# Mutating a nanobody against a thioredoxin-like [2Fe-2S] ferredoxin

The target, a thioredoxin-like [2Fe-2S] ferredoxin from Eubacterium: MKEIKICIGSACHVRGSYNVVEKFKDVVAARGLEDEVELVGSFCMDTCSDGVAVKYGDTIYNVKIDEVEAVLDEIMETN

The starting binder, a 120-residue nanobody: QLQLVESGGGLVQAGGSLRLSCTASGFADYMGWFRQGPGKEREFVASIDVRLDLPYYADSVKGRFTISRDNAKNTLYLQMNSLKSEDTAVYYCAAGHSDWSPREEDYDYWGKGTRVTVSS

Modelled complex:
């Protein structure tokens, strides 16, 4: 089970974390990955500057809605 | 205004499981669980953004506890697996409006708590 942390702190929340979370959910469902991927919230420590902070393992991505699919592809290729 | 009623606490052996429930009388933007162990400050356990159905967990419970909601019953759940003696605490259901936070001062409504005792 791959755990993807999506920042939902107040700054990220207002600026688009809802849309990014919804997009991740839609793509995971469309690809049938519900048994392989778990989406969880995370507290953002001033890392939401140009996109929503998304963390997998030790890697932090700043994700815009149109980048969600590419970020998920990269995560699924990582062990 | 908003009333929260917990249930499901009890005595359980280490390694065991227990499910806590919390029924809310109305809408909240966030709901969560806190706990206070003997001689300790109350600490965050897990919370969920009600609109997004997106959970957040304290590091100490990650992988062992699962937070979820039944929207039809307006009920919050905490599934606790692989329980350890350090999980012994009074568990409180909490709810808030506005900005999501793991900080207890940002939650406006609290239940009376349900006791969980994990014996070794």

The site on the target spans a helix bearing Tyr18, Val21, Glu22 and Lys25, a strand from Leu39 to Ser42, and neighbours including Ile8, His13 and Phe43. All mutations are in the binder, and numbering is sequential along each chain, without an antibody scheme.

Every structure and every effect on binding here is computed, not measured.

## Round 1: Pro55 to Tyr

Problem: Pro55 rests against target Val40 and shares a backbone hydrogen bond with Gly41. True or false: Tyr here would boost predicted affinity.

Solution: False; predicted affinity goes down. No reliable pose emerges, perhaps because proline's ring holds the backbone ready to pair with the strand.

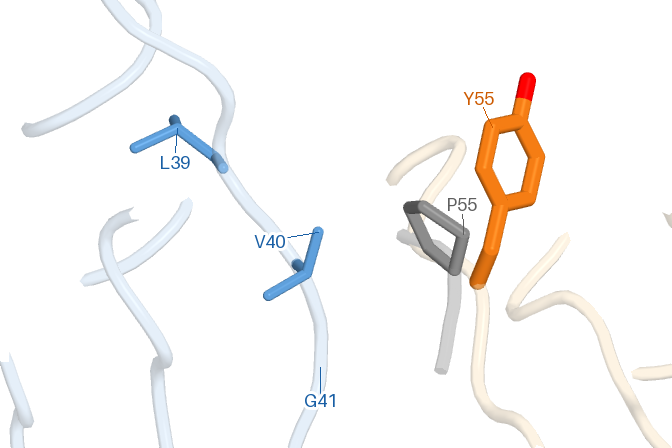
Pro55 to Tyr, with the old side chain gray, the new one orange, and target Leu39, Val40 and Gly41 blue. Each close-up shows one of several predicted models, with close polar atoms joined by dashes; some don't hold up in repeat predictions, and the text doesn't count them.

## Round 2: Pro55 to Leu, Asp99 to Thr

Problem: Pro55 lies along the target strand, while Asp99 grazes target Ser10. Assess whether Leu55 with Thr99 damages binding.

Solution: It does; modelled binding suffers. The binder's placement becomes uncertain, and neither mutation can be blamed alone.

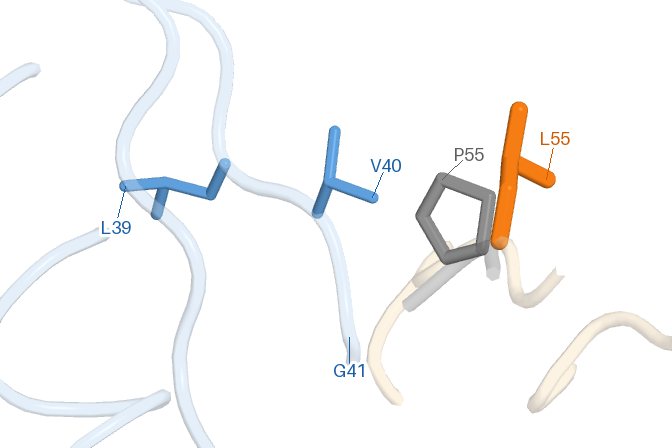
Pro55 to Leu beside target Leu39, Val40 and Gly41.

## Round 3: Pro55 to Met

Problem: Tell me if flexible Met, replacing Pro55 against target Val40, compromises binding.

Solution: Yes, predicted binding is compromised, with no dependable pose. Greasiness alone seems no substitute for proline's shape.

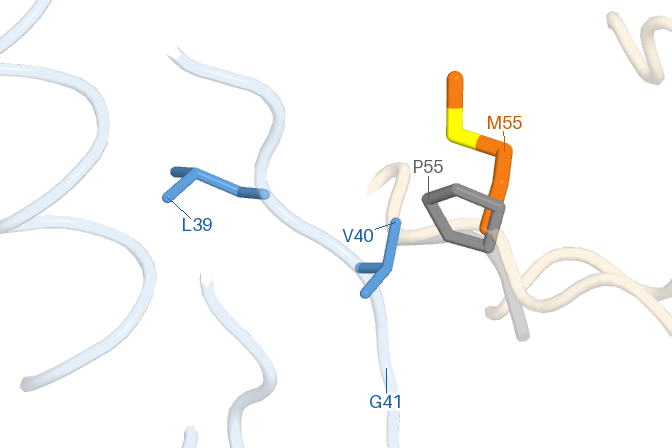
Pro55 to Met beside target Leu39, Val40 and Gly41.

## Round 4: Tyr30 to Ile, Trp100 to Phe

Problem: Tyr30 makes no lasting target contact, while Trp100 covers target Ile8 and Phe43. True or false: Ile30 with Phe100 would boost predicted affinity.

Solution: False; predicted affinity stays about level, and neither is kept. Ile30 remains uninvolved and Phe100 reaches both partners, suggesting a smaller ring suffices.

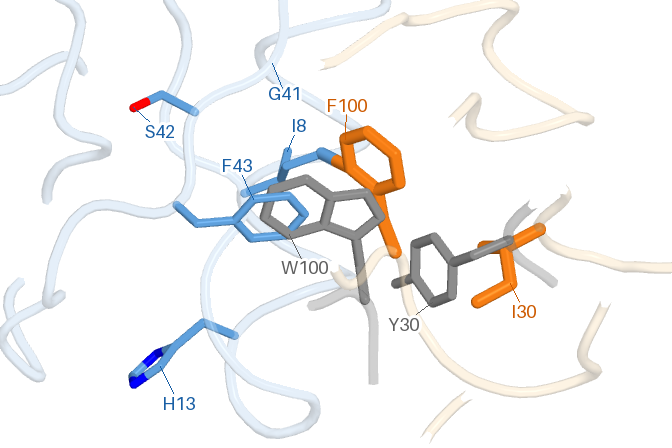
Trp100 to Phe and Tyr30 to Ile, with target Ile8 and Phe43.

## Round 5: Leu52 to Glu

Problem: Leu52 touches target Tyr18 and Val21, and its backbone hydrogen-bonds to Lys25. Assess whether Glu damages binding.

Solution: It does; computed binding suffers. The pose is unresolved, but burying a charge against this nonpolar patch is probably costly.

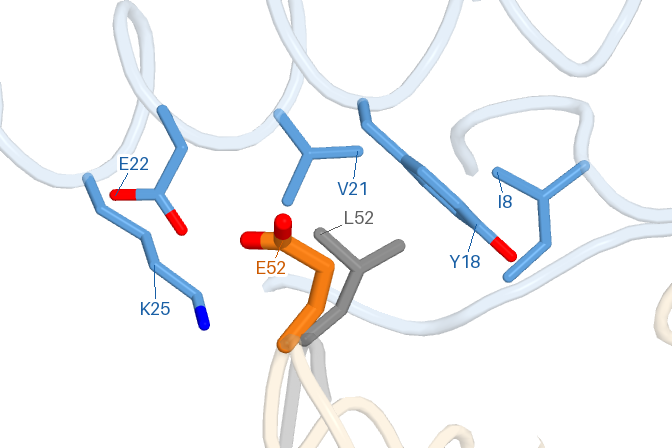
Leu52 to Glu beside target Tyr18, Val21 and Lys25.

## Round 6: Leu54 to Tyr

Problem: Leu54 nestles among target Ile8, Val21, Leu39, Val40 and Gly41. Tell me if Tyr compromises binding.

Solution: Yes, it is predicted to. No convincing arrangement appears; the ring may be too large for the space between helix and strand.

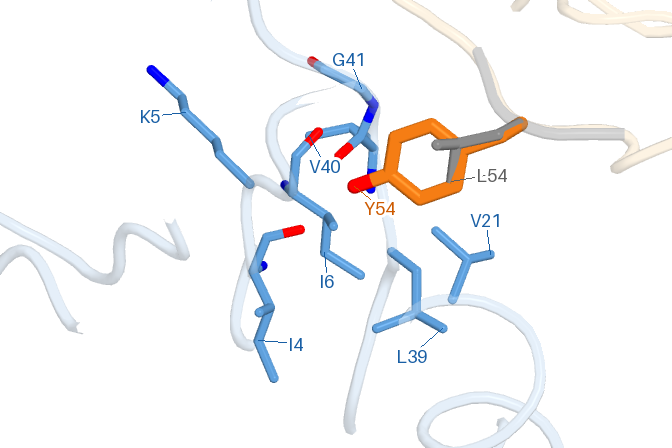
Leu54 to Tyr with target Val21, Leu39, Val40 and Gly41.

## Round 7: Asp53 to Tyr

Problem: Asp53 only brushes target Lys25. True or false: Tyr would boost predicted affinity.

Solution: False; predicted affinity drops, and the pose is uncertain. So faint a contact does not explain the loss.

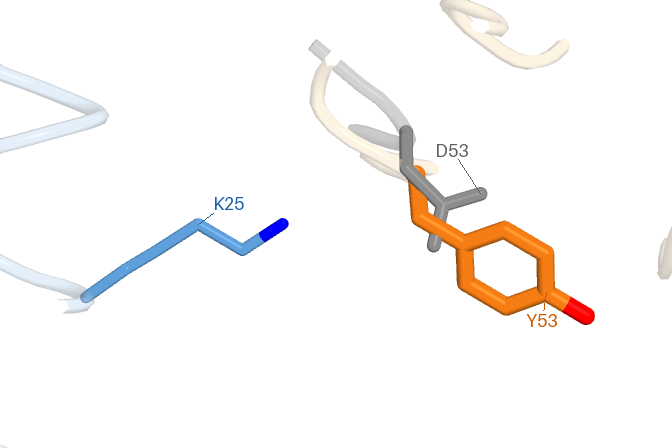
Asp53 to Tyr beside target Lys25.

## Round 8: Asp49 to Val

Problem: The starting design is still the running best, and its Asp49 scarcely reaches target Tyr18. Assess whether Val damages binding.

Solution: It doesn't; modelled binding improves, and Val49 is carried forward. It packs against target Tyr18, whose ring probably prefers a nonpolar neighbour. Binder Arg51 also gains a salt bridge to target Glu22, while binder Asp99 touches and hydrogen-bonds to target His13.

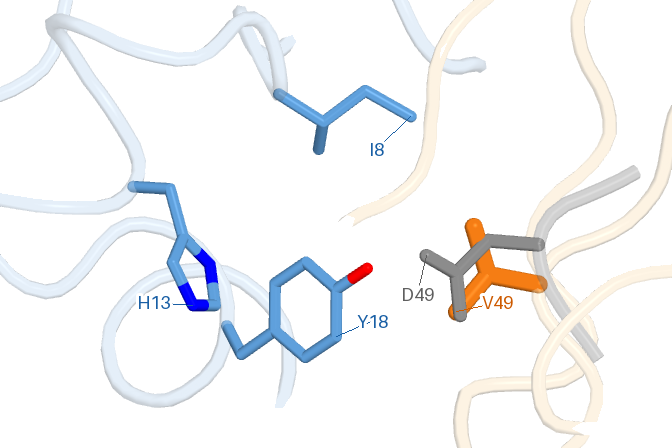
Asp49 to Val with target Ile8, His13 and Tyr18.

## Round 9: Leu52 to Trp

Problem: Leu52 now lies against target Tyr18, Val21 and Glu22. Tell me if Trp compromises binding.

Solution: Yes, predicted binding is severely compromised. No trustworthy pose remains, possibly because the double ring crowds the helix.

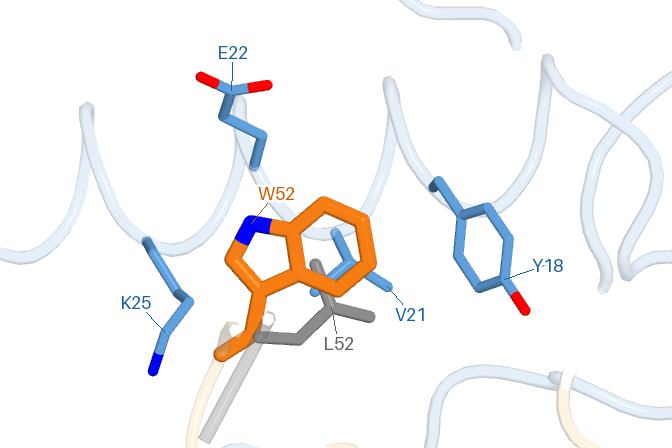
Leu52 to Trp beside target Tyr18, Val21 and Glu22.

## Round 10: Val49 to Glu, Trp100 to Tyr

Problem: Val49 meets target Tyr18, and Trp100 meets target Ile8 and Phe43. True or false: Glu49 with Tyr100 would boost predicted affinity.

Solution: False; predicted affinity goes down. Both keep those partners, but binder Asp99 loses target His13. Added polarity at either position may be responsible.

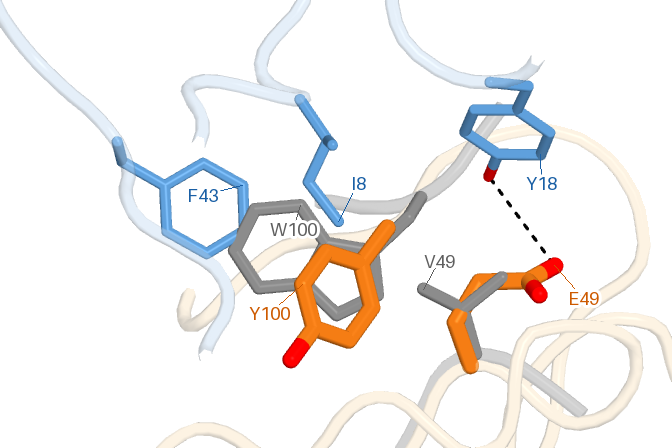
Trp100 to Tyr and Val49 to Glu, with target Ile8, Tyr18 and Phe43.

## Round 11: Asp99 to Glu, Trp100 to Gln

Problem: Asp99 hydrogen-bonds to target His13, and Trp100 covers target Ile8 and Phe43. Assess whether Glu99 with Gln100 damages binding.

Solution: It does; computed binding suffers. Glu99 bonds to target Ser10 instead, and Gln100 retains only Ile8. Either lost contact could matter.

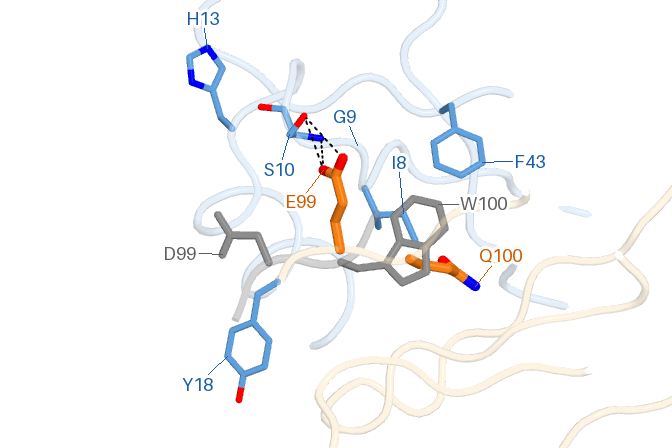
Trp100 to Gln and Asp99 to Glu, with target Ile8, Ser10, His13 and Phe43.

## Round 12: Tyr56 to Gln, Ser98 to Gly

Problem: Tyr56 lies over target Gly41, Ser42 and Phe43, while Ser98 has no regular partner. Tell me if Gln56 with Gly98 compromises binding.

Solution: It doesn't; predicted binding strengthens, and both join the running best. Gln56 contacts target Ile8 and Gly41, and Gly98 grazes target Tyr18. Either smaller residue might let the loops settle better.

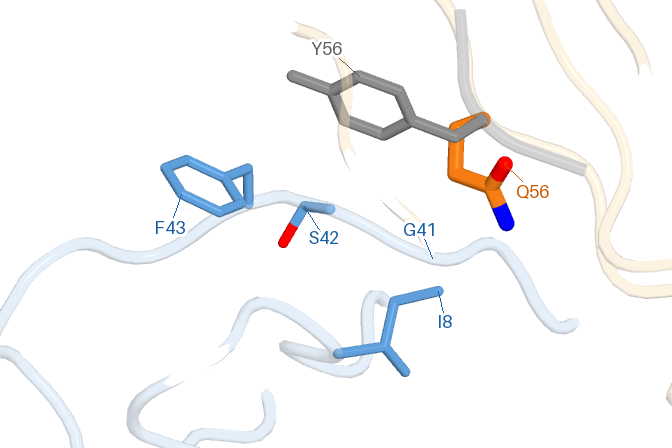
Tyr56 to Gln beside target Ile8, Gly41, Ser42 and Phe43.

## Round 13: Leu52 to Met, Trp100 to Tyr

Problem: Leu52 sits on the target helix. Trp100 now touches target Ile8, Ser42 and Phe43, with a backbone hydrogen bond to Tyr18. True or false: Met52 with Tyr100 would boost predicted affinity.

Solution: False; predicted affinity falls sharply. Without a reliable pose, contacts cannot explain why two mild-looking mutations cost so much.

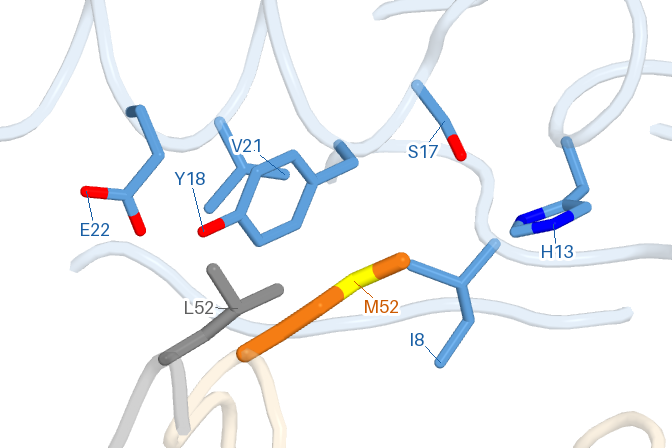
Leu52 to Met beside target Tyr18, Val21 and Glu22.

## Round 14: Asp99 to Tyr

Problem: Asp99 leans on target His13. Assess whether Tyr damages binding.

Solution: It doesn't; modelled binding is roughly stable, and Asp99 stays. Tyr99 contacts target Val14, Arg15 and Tyr18 and hydrogen-bonds to Arg15, perhaps just offsetting the loss of His13.

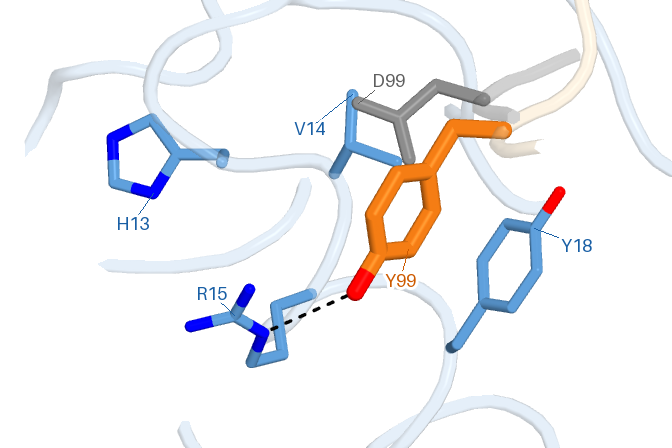
Asp99 to Tyr with target His13, Val14, Arg15 and Tyr18.

## Round 15: Val49 to Asp, Trp100 to Gly

Problem: Val49 and Trp100 both engage target Tyr18, and Trp100 also covers target Ile8, Ser42 and Phe43. Tell me if Asp49 with Gly100 compromises binding.

Solution: Yes, computed binding is compromised. Asp49 hydrogen-bonds to Tyr18 and binder Gln56 picks up Phe43, which Gly100 hardly reaches. Lost nonpolar packing at either position probably outweighs those gains.

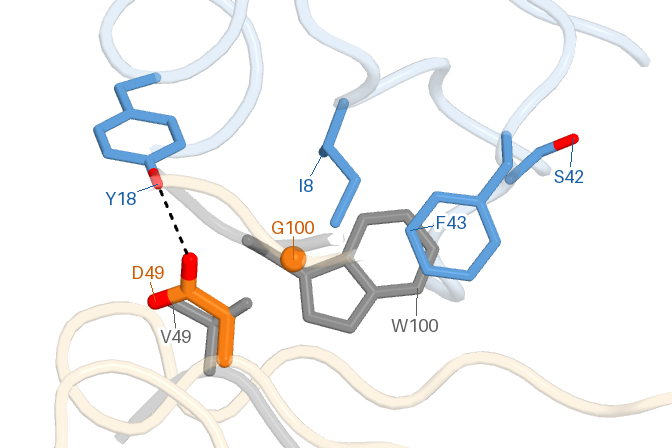
Trp100 to Gly and Val49 to Asp, with target Ile8, Tyr18 and Phe43.

## Round 16: Leu54 to Met

Problem: Leu54 sits between target Ile8, Val21 and the strand. True or false: Met would boost predicted affinity.

Solution: False; predicted affinity goes down. Met54 keeps the same partners, and binder Arg51 gains a hydrogen bond to target Asn19, so contacts leave the loss unexplained. Leucine's branched shape may fit better.

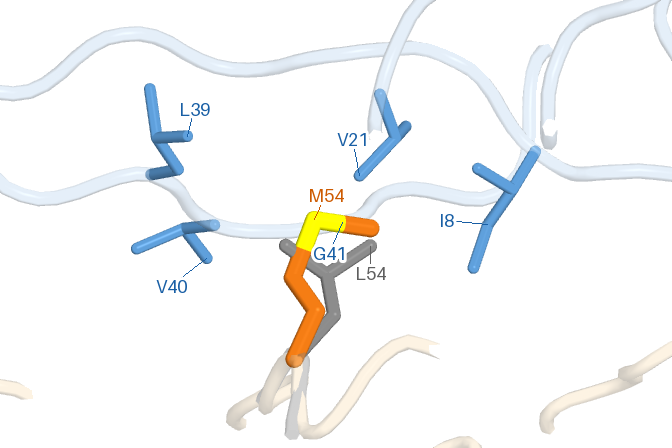
Leu54 to Met among target Ile8, Val21 and Leu39 to Gly41.

## Round 17: Leu52 to Phe, Arg103 to Met

Problem: Leu52 contacts target Tyr18, Val21 and Glu22, while Arg103 skims target Phe43. Assess whether Phe52 with Met103 damages binding.

Solution: It doesn't; predicted binding holds about steady, and neither is kept. Phe52 preserves leucine's contacts and adds packing against target Lys25, while Met103 has no consistent partner. A single nonpolar ring seems tolerable at 52, at least in this pairing.

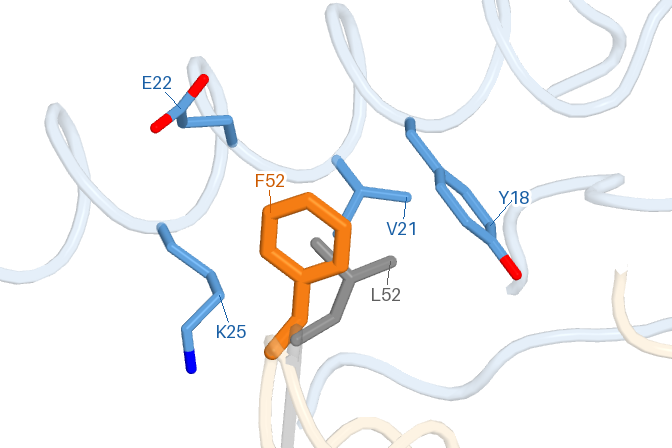
Leu52 to Phe beside target Tyr18, Val21, Glu22 and Lys25.

## Round 18: Val49 to Asp

Problem: Val49 presses against target Tyr18. Tell me if restoring Asp alone compromises binding.

Solution: Yes, modelled binding weakens. Asp49 touches and hydrogen-bonds to Tyr18, but binder Trp100 loses its backbone bond to that residue. The carboxylate may compete for the tyrosine's hydroxyl.

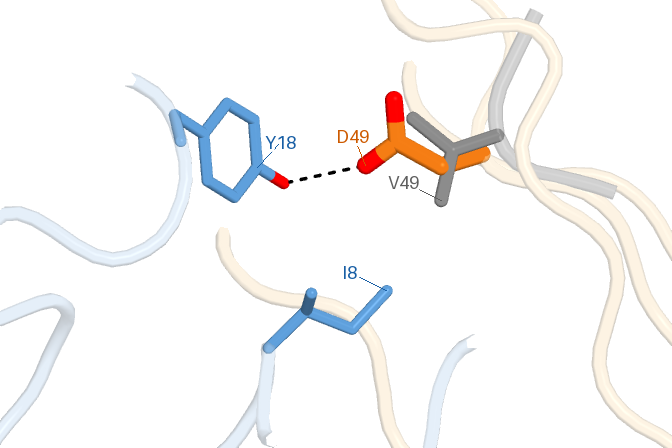
Val49 to Asp with target Ile8 and Tyr18.

## Round 19: Trp100 to Val

Problem: Trp100 covers target Ile8, Ser42 and Phe43, and its backbone bonds to Tyr18. True or false: Val would boost predicted affinity.

Solution: True, predicted affinity goes up, and Val100 is kept. It retains all those partners except Ser42. Binder Phe44 and Gln56 now reach target Phe43, and binder Pro55 regains target Val40, suggesting that a compact side chain lets its neighbours close in.

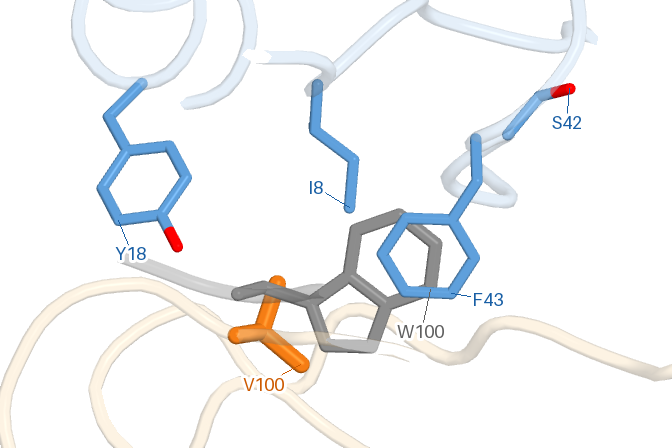
Trp100 to Val with target Ile8, Tyr18, Ser42 and Phe43.

## Asp49 to Val, Tyr56 to Gln, Ser98 to Gly and Trp100 to Val together

The overall best carries these four mutations. It is predicted to bind far better than the start, with moderate confidence in the modelled interface.

Its sequence: QLQLVESGGGLVQAGGSLRLSCTASGFADYMGWFRQGPGKEREFVASIVVRLDLPQYADSVKGRFTISRDNAKNTLYLQMNSLKSEDTAVYYCAAGHGDVSPREEDYDYWGKGTRVTVSS

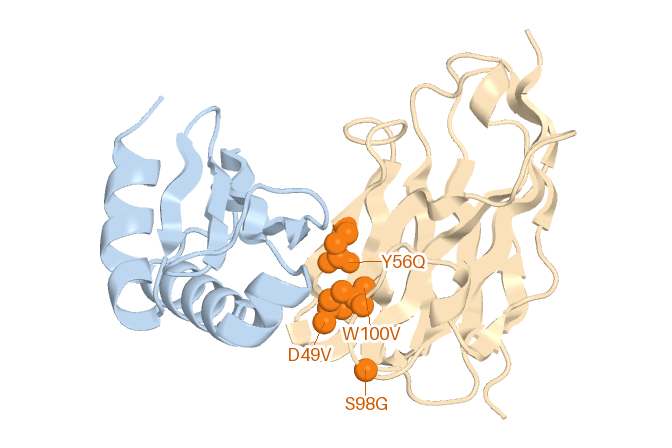
The whole final complex, target pale blue and binder pale orange, with side chains that differ from the start as orange spheres.

What does this target want from a binder? Along its strand, the predictions favor binder Pro55, which pairs with the target's Gly41 backbone, and Leu54, tucked between strand and helix. On the helix, they favor nonpolar Val49 against target Tyr18 and Leu52, or perhaps Phe, against Val21. Over target Ile8 and Phe43, they favor compact, hydrophobic Val100, alongside Gln56 and Gly98 as a pair.

Polar contacts complete the modelled interface: binder Arg51 and Lys62 form salt bridges with target Glu22 and Glu3 respectively, and binder Asp99 hydrogen-bonds to target His13, though Tyr99 fares about as well.

The predictions discourage acids at binder positions 49 and 52, Trp at 52, Tyr at 53, and every replacement tried for Leu54 or Pro55. Overall, they favor well-fitted nonpolar side chains over added bulk or an extra hydrogen bond.